# A nanobody against a mycobacterial acyl carrier protein

A histidine projects from a helix of the target, a putative acyl carrier protein from Mycobacteriales, offering a ring that can both pack and hydrogen-bond. Around it lie serines, nonpolar side chains and scattered charges. The binder is a nanobody, and each variant is compared with the baseline, the best design so far. All structures and outcomes here are computed from models of the interface, not measured.

Target sequence: METLSPQFDARIRSVLDKLGKMPVAASDIDSASDLYDSGLTSHSSVNVMIGLEDEFDIEFPDSMLQKSTFASIDAISAAVSQLAG

Starting nanobody: QLQLQESGPGLVKPSETLSLTCTVSGGSVSDKRYLWGWIRQPPGKGLEWIGDIFGENFPFYNPSLENRVTISVDTSKNQFSLKLSSVTAADTAVYYCARFVLTEDSEALVDVRGQGTLVTVSS

Predicted structure:
Amino acid sequence: METLSPQFDARIRSVLDKLGKMPVAASDIDSASDLYDSGLTSHSSVNVMIGLEDEFDIEFPDSMLQKSTFASIDAISAAVSQLAG
Amino acid sequence: QLQLQESGPGLVKPSETLSLTCTVSGGSVSDKRYLWGWIRQPPGKGLEWIGDIFGENFPFYNPSLENRVTISVDTSKNQFSLKLSSVTAADTAVYYCARFVLTEDSEALVDVRGQGTLVTVSS
Repeated sequence: METLSPQFDARIRSVLDKLGKMPVAASDIDSASDLYDSGLTSHSSVNVMIGLEDEFDIEFPDSMLQKSTFASIDAISAAVSQLAG
Repeated sequence: QLQLQESGPGLVKPSETLSLTCTVSGGSVSDKRYLWGWIRQPPGKGLEWIGDIFGENFPFYNPSLENRVTISVDTSKNQFSLKLSSVTAADTAVYYCARFVLTEDSEALVDVRGQGTLVTVSS
């Protein structure tokens, strides 16, 4: 079972609030909930990806540049944890 | 200065697959600041966005076309491509490849566009 860092969760939610253009606050979204169902759009997910790279000082490899990587806060946290070391 | 050049057949038969390639020079399809994609203009109509792709595995398609469209990238050739299956006369249009920039409001704006190539669907 992967352990989600509370500091990753809060920082991910901050990026989602700034760039996700969703109609609900990231604090109101369960970490396992589908972000696209919560209002994340196709192109807004690209802006979120770029914002995550800046926030965590990481670079997503091409293999992670797909819709499923950004489908939930949990999915984002798993990807960031893998890259941030 | 970035240049985009469309190539591919100008005539496609109904029910076949329209296939176009865009060759990028003066820049790289791997540049993550941009999206790469296609627009078209049917005769007498406005421009229609077909789709674009971020990286190699993150495409975005016009919902009216998405079950017939594939956009892919070939980083080794610095090219990206369009395949549109099951074409009809309604797919006759001038096709443009384009580089897009994404605004903070998540709108994709055309940054650079190719000269365009007419594709006619006719038996």

Numbering runs sequentially along each chain and follows no antibody scheme.

## 1. D105N

Binder Asp105, in CDR3, forms a salt bridge with target Lys21. With D105N, predicted affinity stays about where it was. The neutral amide only grazes the lysine, which suggests that the bridge contributes little. Asp105 is retained.

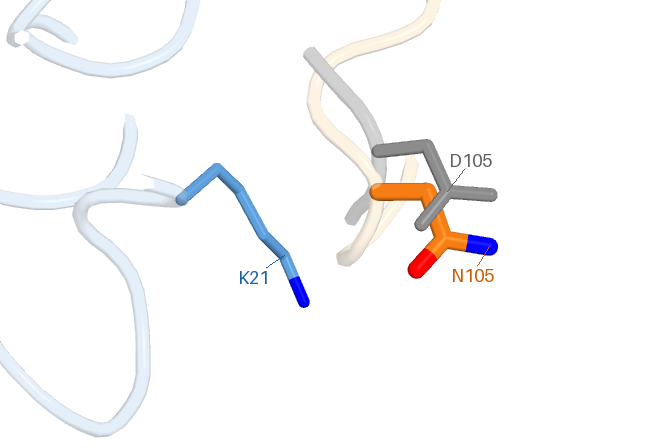
D105N beside target Lys21, with the old side chain gray, the new one orange and target residues blue. The close-ups each come from a single predicted structure, whose polar contacts are dashed; only those that persist from model to model count as bonds in the text.

## 2. F58I

Binder Phe58, in CDR2, lies against target Val46, Leu65, Gln66, Lys67 and Phe70. Introduce F58I and the model gives no real shift in binding. Isoleucine trades Val46 and Phe70 for target Met49. Elsewhere some packing is gained, while binder Lys32 loses its salt bridge to target Asp62. A smaller hydrophobe seems tolerable, but the baseline stands.

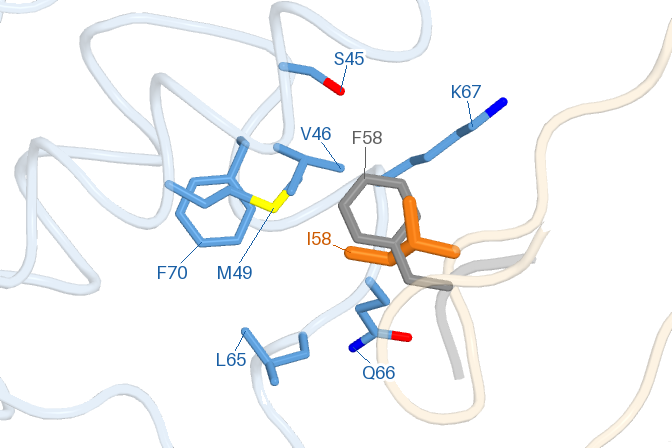
F58I among target Val46, Met49, Leu65, Gln66, Lys67 and Phe70.

## 3. L35H

Binder Leu35, in CDR1, only brushes target His43. With L35H in place, the binder is predicted to underperform the baseline. The complex cannot be modelled reliably, and so light a contact does not explain the loss. Leucine may support the neighboring binder loops.

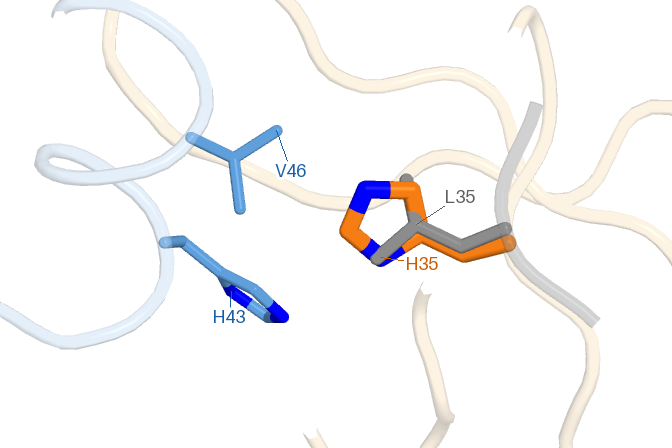
L35H near target His43 and Val46.

## 4. E104Y

Binder Glu104, in CDR3, makes glancing contact with target Lys21 and Asn47. Given E104Y, the binder is expected to bind much as before. Tyrosine rests on target Leu19, a contact that apparently offers no net advantage, and the mutation is not kept.

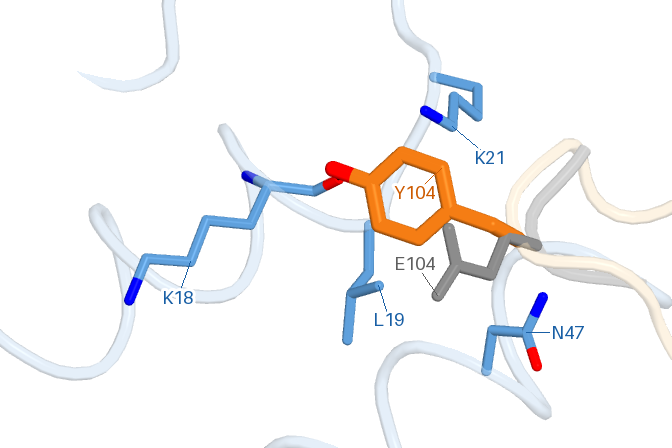
E104Y with target Lys18, Leu19, Lys21 and Asn47.

## 5. F58Q/L102N

Binder Phe58 covers the patch around target Val46 and Phe70, while Leu102 of CDR3 lies against target His43, Val46 and Asn47. Applied to the baseline, F58Q/L102N disfavors predicted binding. No dependable binding geometry emerges. Amides are probably poor covers for the nonpolar Val46, though the two effects cannot be separated.

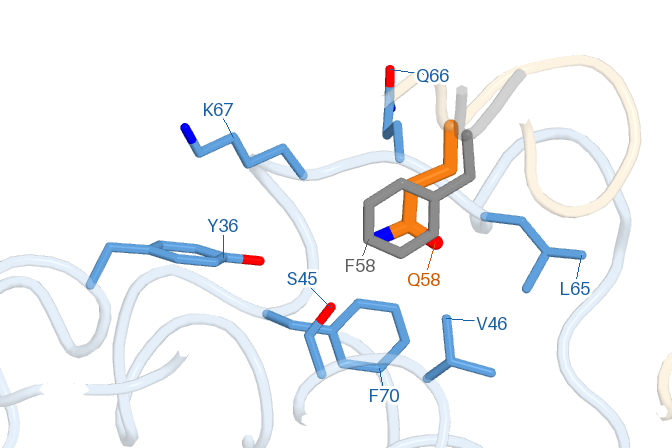
F58Q amid target Val46, Leu65, Gln66, Lys67 and Phe70.

## 6. L35Y/F54M

Binder Leu35 sits at the edge of target His43, and Phe54 of CDR2 presses on target Val46, Met49 and Leu65. With L35Y/F54M, computed affinity falls. The binder's placement becomes uncertain. Extra bulk at position 35, loss of the ring at 54, or both could be responsible.

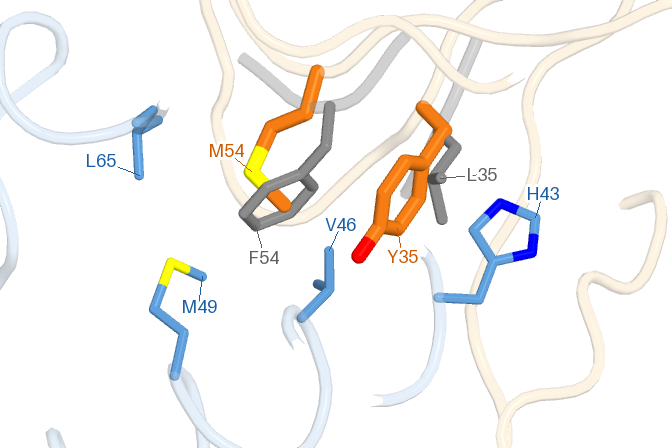
L35Y/F54M facing target His43, Val46, Met49 and Leu65.

## 7. L35D/F54T

The same binder pair, beside target His43 and over the Val46 patch, now becomes aspartate and threonine. Introduce L35D/F54T and the result is a decline in predicted binding. The model settles on no trustworthy arrangement. Both replacements remove hydrophobic surface, a plausible cost at either position.

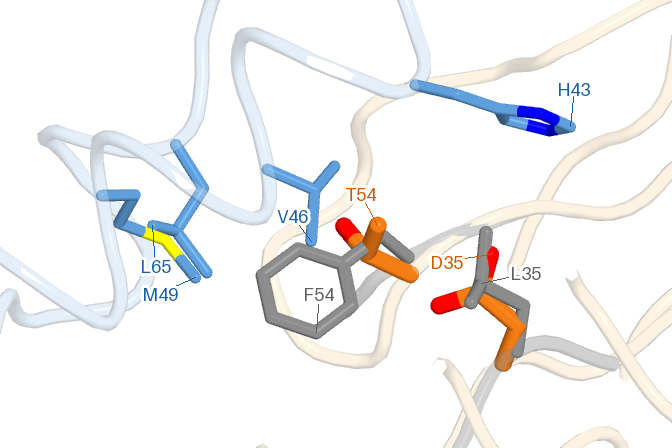
L35D/F54T opposite target His43, Val46, Met49 and Leu65.

## 8. L102Q/T103Q

Binder Leu102 contacts target His43, Val46 and Asn47, and its neighbor Thr103 makes a backbone hydrogen bond to Asn47. With L102Q/T103Q in place, the modelled binder underperforms the baseline. Its new contacts are uncertain. A backbone bond need not depend on the side chain, so losing leucine is the likelier cause, although this variant does not isolate it.

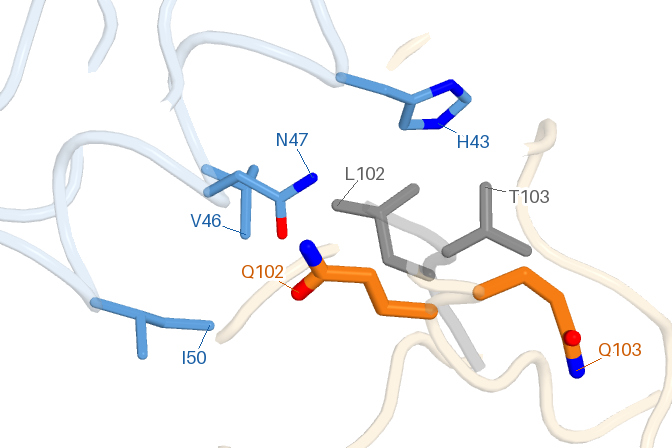
L102Q/T103Q laid onto the baseline pose, with target His43, Val46, Asn47 and Ile50.

## 9. F54T/E104R

Binder Phe54 covers target Val46, Met49 and Leu65, whereas binder Glu104 scarcely reaches target Lys21 and Asn47. Given F54T/E104R, the binder is expected to bind worse. No reliable complex is obtained. Threonine may be too small for the patch, and arginine may be unwelcome near Lys21.

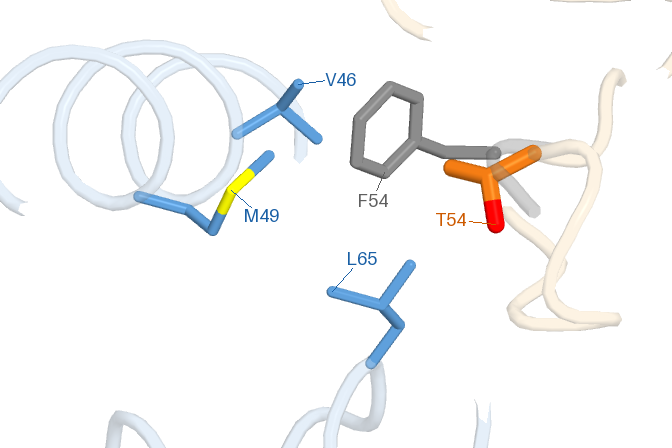
F54T laid onto the baseline pose, with target Val46, Met49 and Leu65.

## 10. F60N

Binder Phe60, in CDR2, leans on target Ser42, His43 and Val46. Applied to the baseline, F60N favors predicted binding. Asparagine gives up Val46 but keeps the other two contacts and hydrogen-bonds to the His43 backbone, while binder Asp52 gains packing against that histidine. This polar stretch of helix seems to suit a compact amide better than a phenyl ring. The variant becomes the baseline.

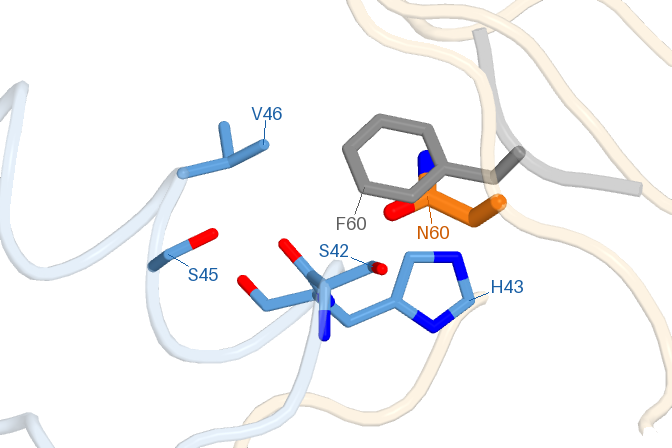
F60N beside target Ser42, His43, Ser45 and Val46.

## 11. D52M

Binder Asp52, in CDR2, lies against target His43 and hydrogen-bonds to it. With D52M, predicted affinity falls steeply. The binder can no longer be placed with confidence. Methionine is longer and lacks the carboxylate, so it probably deprives the histidine of a polar partner and may also crowd it.

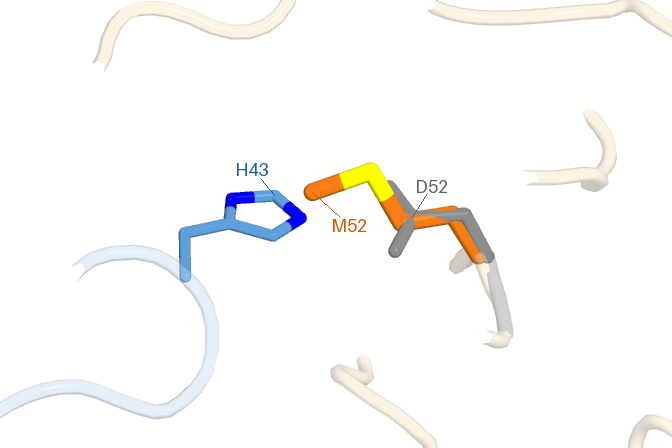
D52M laid onto the baseline pose, next to target His43.

## 12. F58W

In the current baseline, binder Phe58 touches target Ser45, Val46, Leu65, Gln66, Lys67 and Phe70. Introduce F58W and the model gives a large improvement in binding. Tryptophan keeps those contacts, reaches target Met49, and hydrogen-bonds to target Ser45 and the Ser42 backbone. Binder Pro59 also gains a backbone hydrogen bond to Ser42.

Indole appears to suit this boundary between nonpolar and polar surface, supplying a broad face and an NH donor that phenylalanine and isoleucine lack. Trp58 joins Asn60 in the baseline.

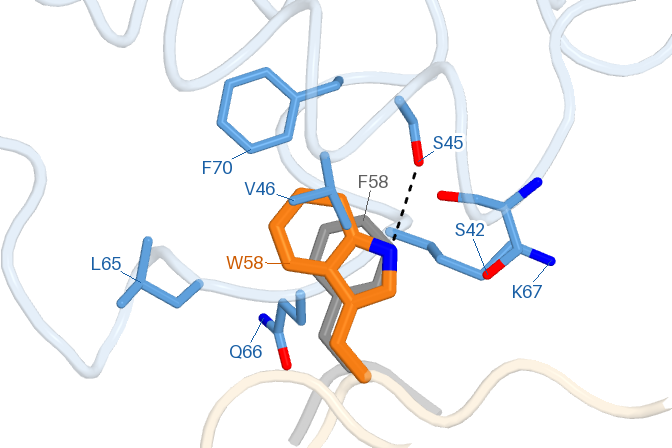
F58W among target Ser42, Ser45, Val46, Leu65 and Phe70.

## 13. F54M

Binder Phe54 now rests on target Val46 and Met49. With F54M alone in place, the binder is predicted to underperform the baseline. Methionine touches the same residues, and binder Lys32 even gains a salt bridge to target Glu59, so the contacts do not explain the decline. A rigid ring may fill the space better than a flexible chain.

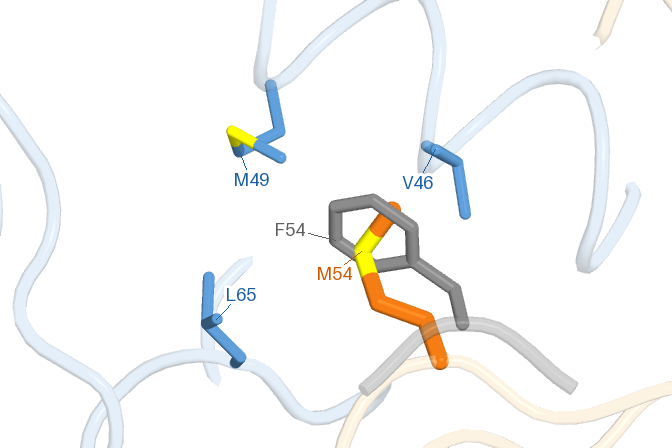
F54M against target Val46, Met49 and Leu65.

## 14. K32R/S106G

Binder Lys32, in CDR1, forms a salt bridge with target Asp62. Ser106, in CDR3, touches target His43 and Ser44 and hydrogen-bonds to Asn47. Given K32R/S106G, the binder is expected to bind better.

Arginine forms salt bridges with target Glu53, Glu59 and Asp62, hydrogen-bonds to the backbone of target Phe60, and lies along Leu65. Glycine retains only faint contact. The broad guanidinium group plausibly engages the acidic cluster better than lysine does, but neither mutation is tested alone. Both are carried forward.

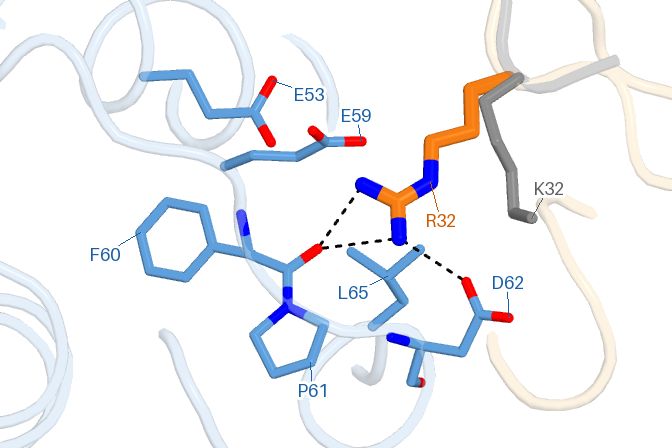
K32R with target Glu53, Glu59, Phe60, Asp62 and Leu65.

## 15. R32Y

Binder Arg32 spans target Glu53, Glu59 and Asp62. Applied to the baseline, R32Y disfavors computed binding. Tyrosine hydrogen-bonds to Asp62 and still meets target Leu65, but the salt bridges and the backbone bond disappear. Positive charge appears to matter here.

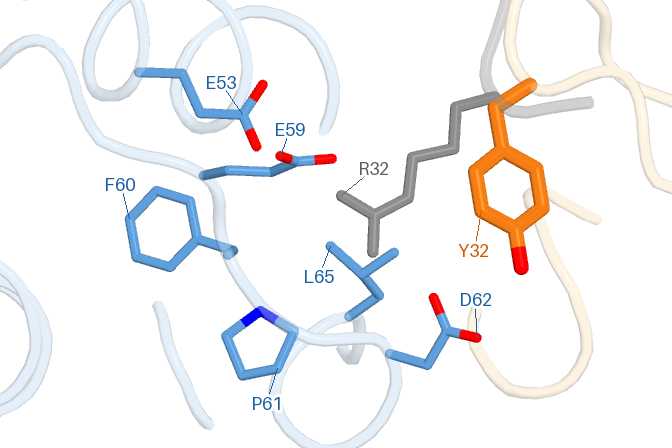
R32Y near target Glu53, Glu59, Phe60, Asp62 and Leu65.

## 16. F54P

Binder Phe54 sits over target Val46, Met49 and Leu65 in this baseline. With F54P, predicted affinity drops sharply. Proline merely skims Val46. Binder Arg32 loses its bridge to target Asp62, and binder Pro59 and Asn60 lose hydrogen bonds to target Ser42 and His43, respectively. Such widespread losses suggest that proline distorts CDR2 as well as uncovering the patch.

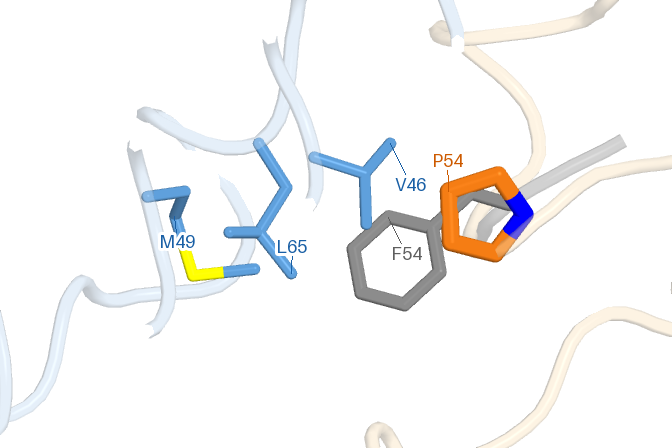
F54P facing target Val46, Met49 and Leu65.

## 17. L35N/L102N

Binder Leu35 grazes target His43, and binder Leu102 covers His43, Val46 and Asn47. Introduce L35N/L102N and the result is a large decline in modelled binding. Asn35 remains peripheral, while Asn102 keeps only His43. Binder Trp58, Pro59 and Asn60 all lose hydrogen bonding to the target, although binder Ala108 gains contact with His43. The interface probably shifts, and either mutation could contribute.

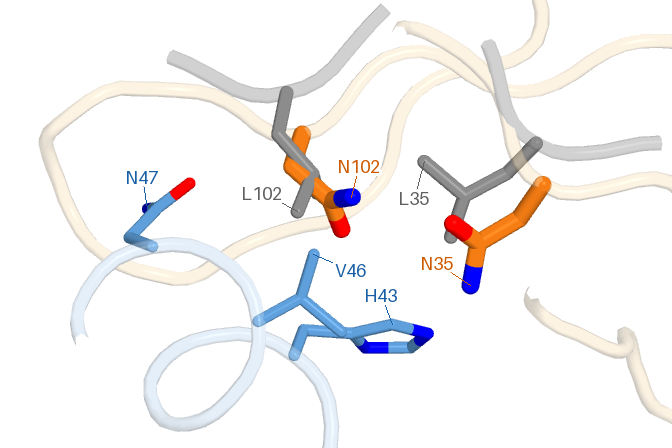
L35N/L102N beside target His43, Val46 and Asn47.

## What the target wants from a binder

The best design is variant 14, which carries K32R/F58W/F60N/S106G. It is predicted to bind far better than the starting nanobody, through a confidently modelled interface.

Final sequence: QLQLQESGPGLVKPSETLSLTCTVSGGSVSDRRYLWGWIRQPPGKGLEWIGDIFGENWPNYNPSLENRVTISVDTSKNQFSLKLSSVTAADTAVYYCARFVLTEDGEALVDVRGQGTLVTVSS

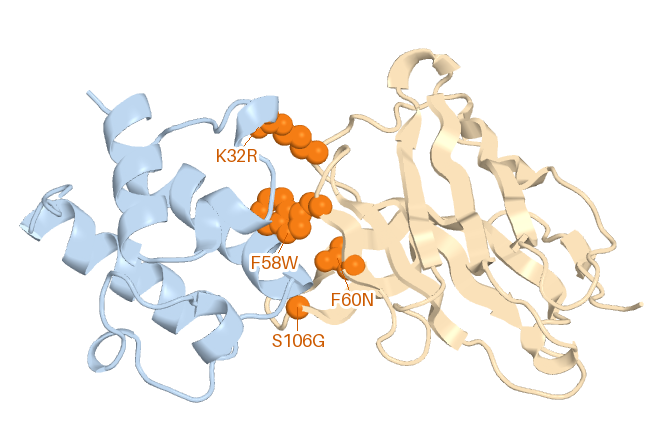
The final complex, with the target pale blue, the binder pale orange and side chains that differ from the start as orange spheres.

The predictions favor short polar partners for target His43: aspartate at binder position 52 and asparagine at 60. Over target Val46, Met49 and Leu65 they favor rings, with phenylalanine at binder position 54 and tryptophan at 58, where it can also hydrogen-bond to target Ser45. The target's acidic cluster is best met by binder Arg32, tested together with Gly106. Binder positions 104 and 105 appear more forgiving.

The models argue against losing the binder's carboxylate at 52 or positive charge at 32, against polar replacements for Leu35 and probably Leu102, and against giving up the ring at 54, above all for proline.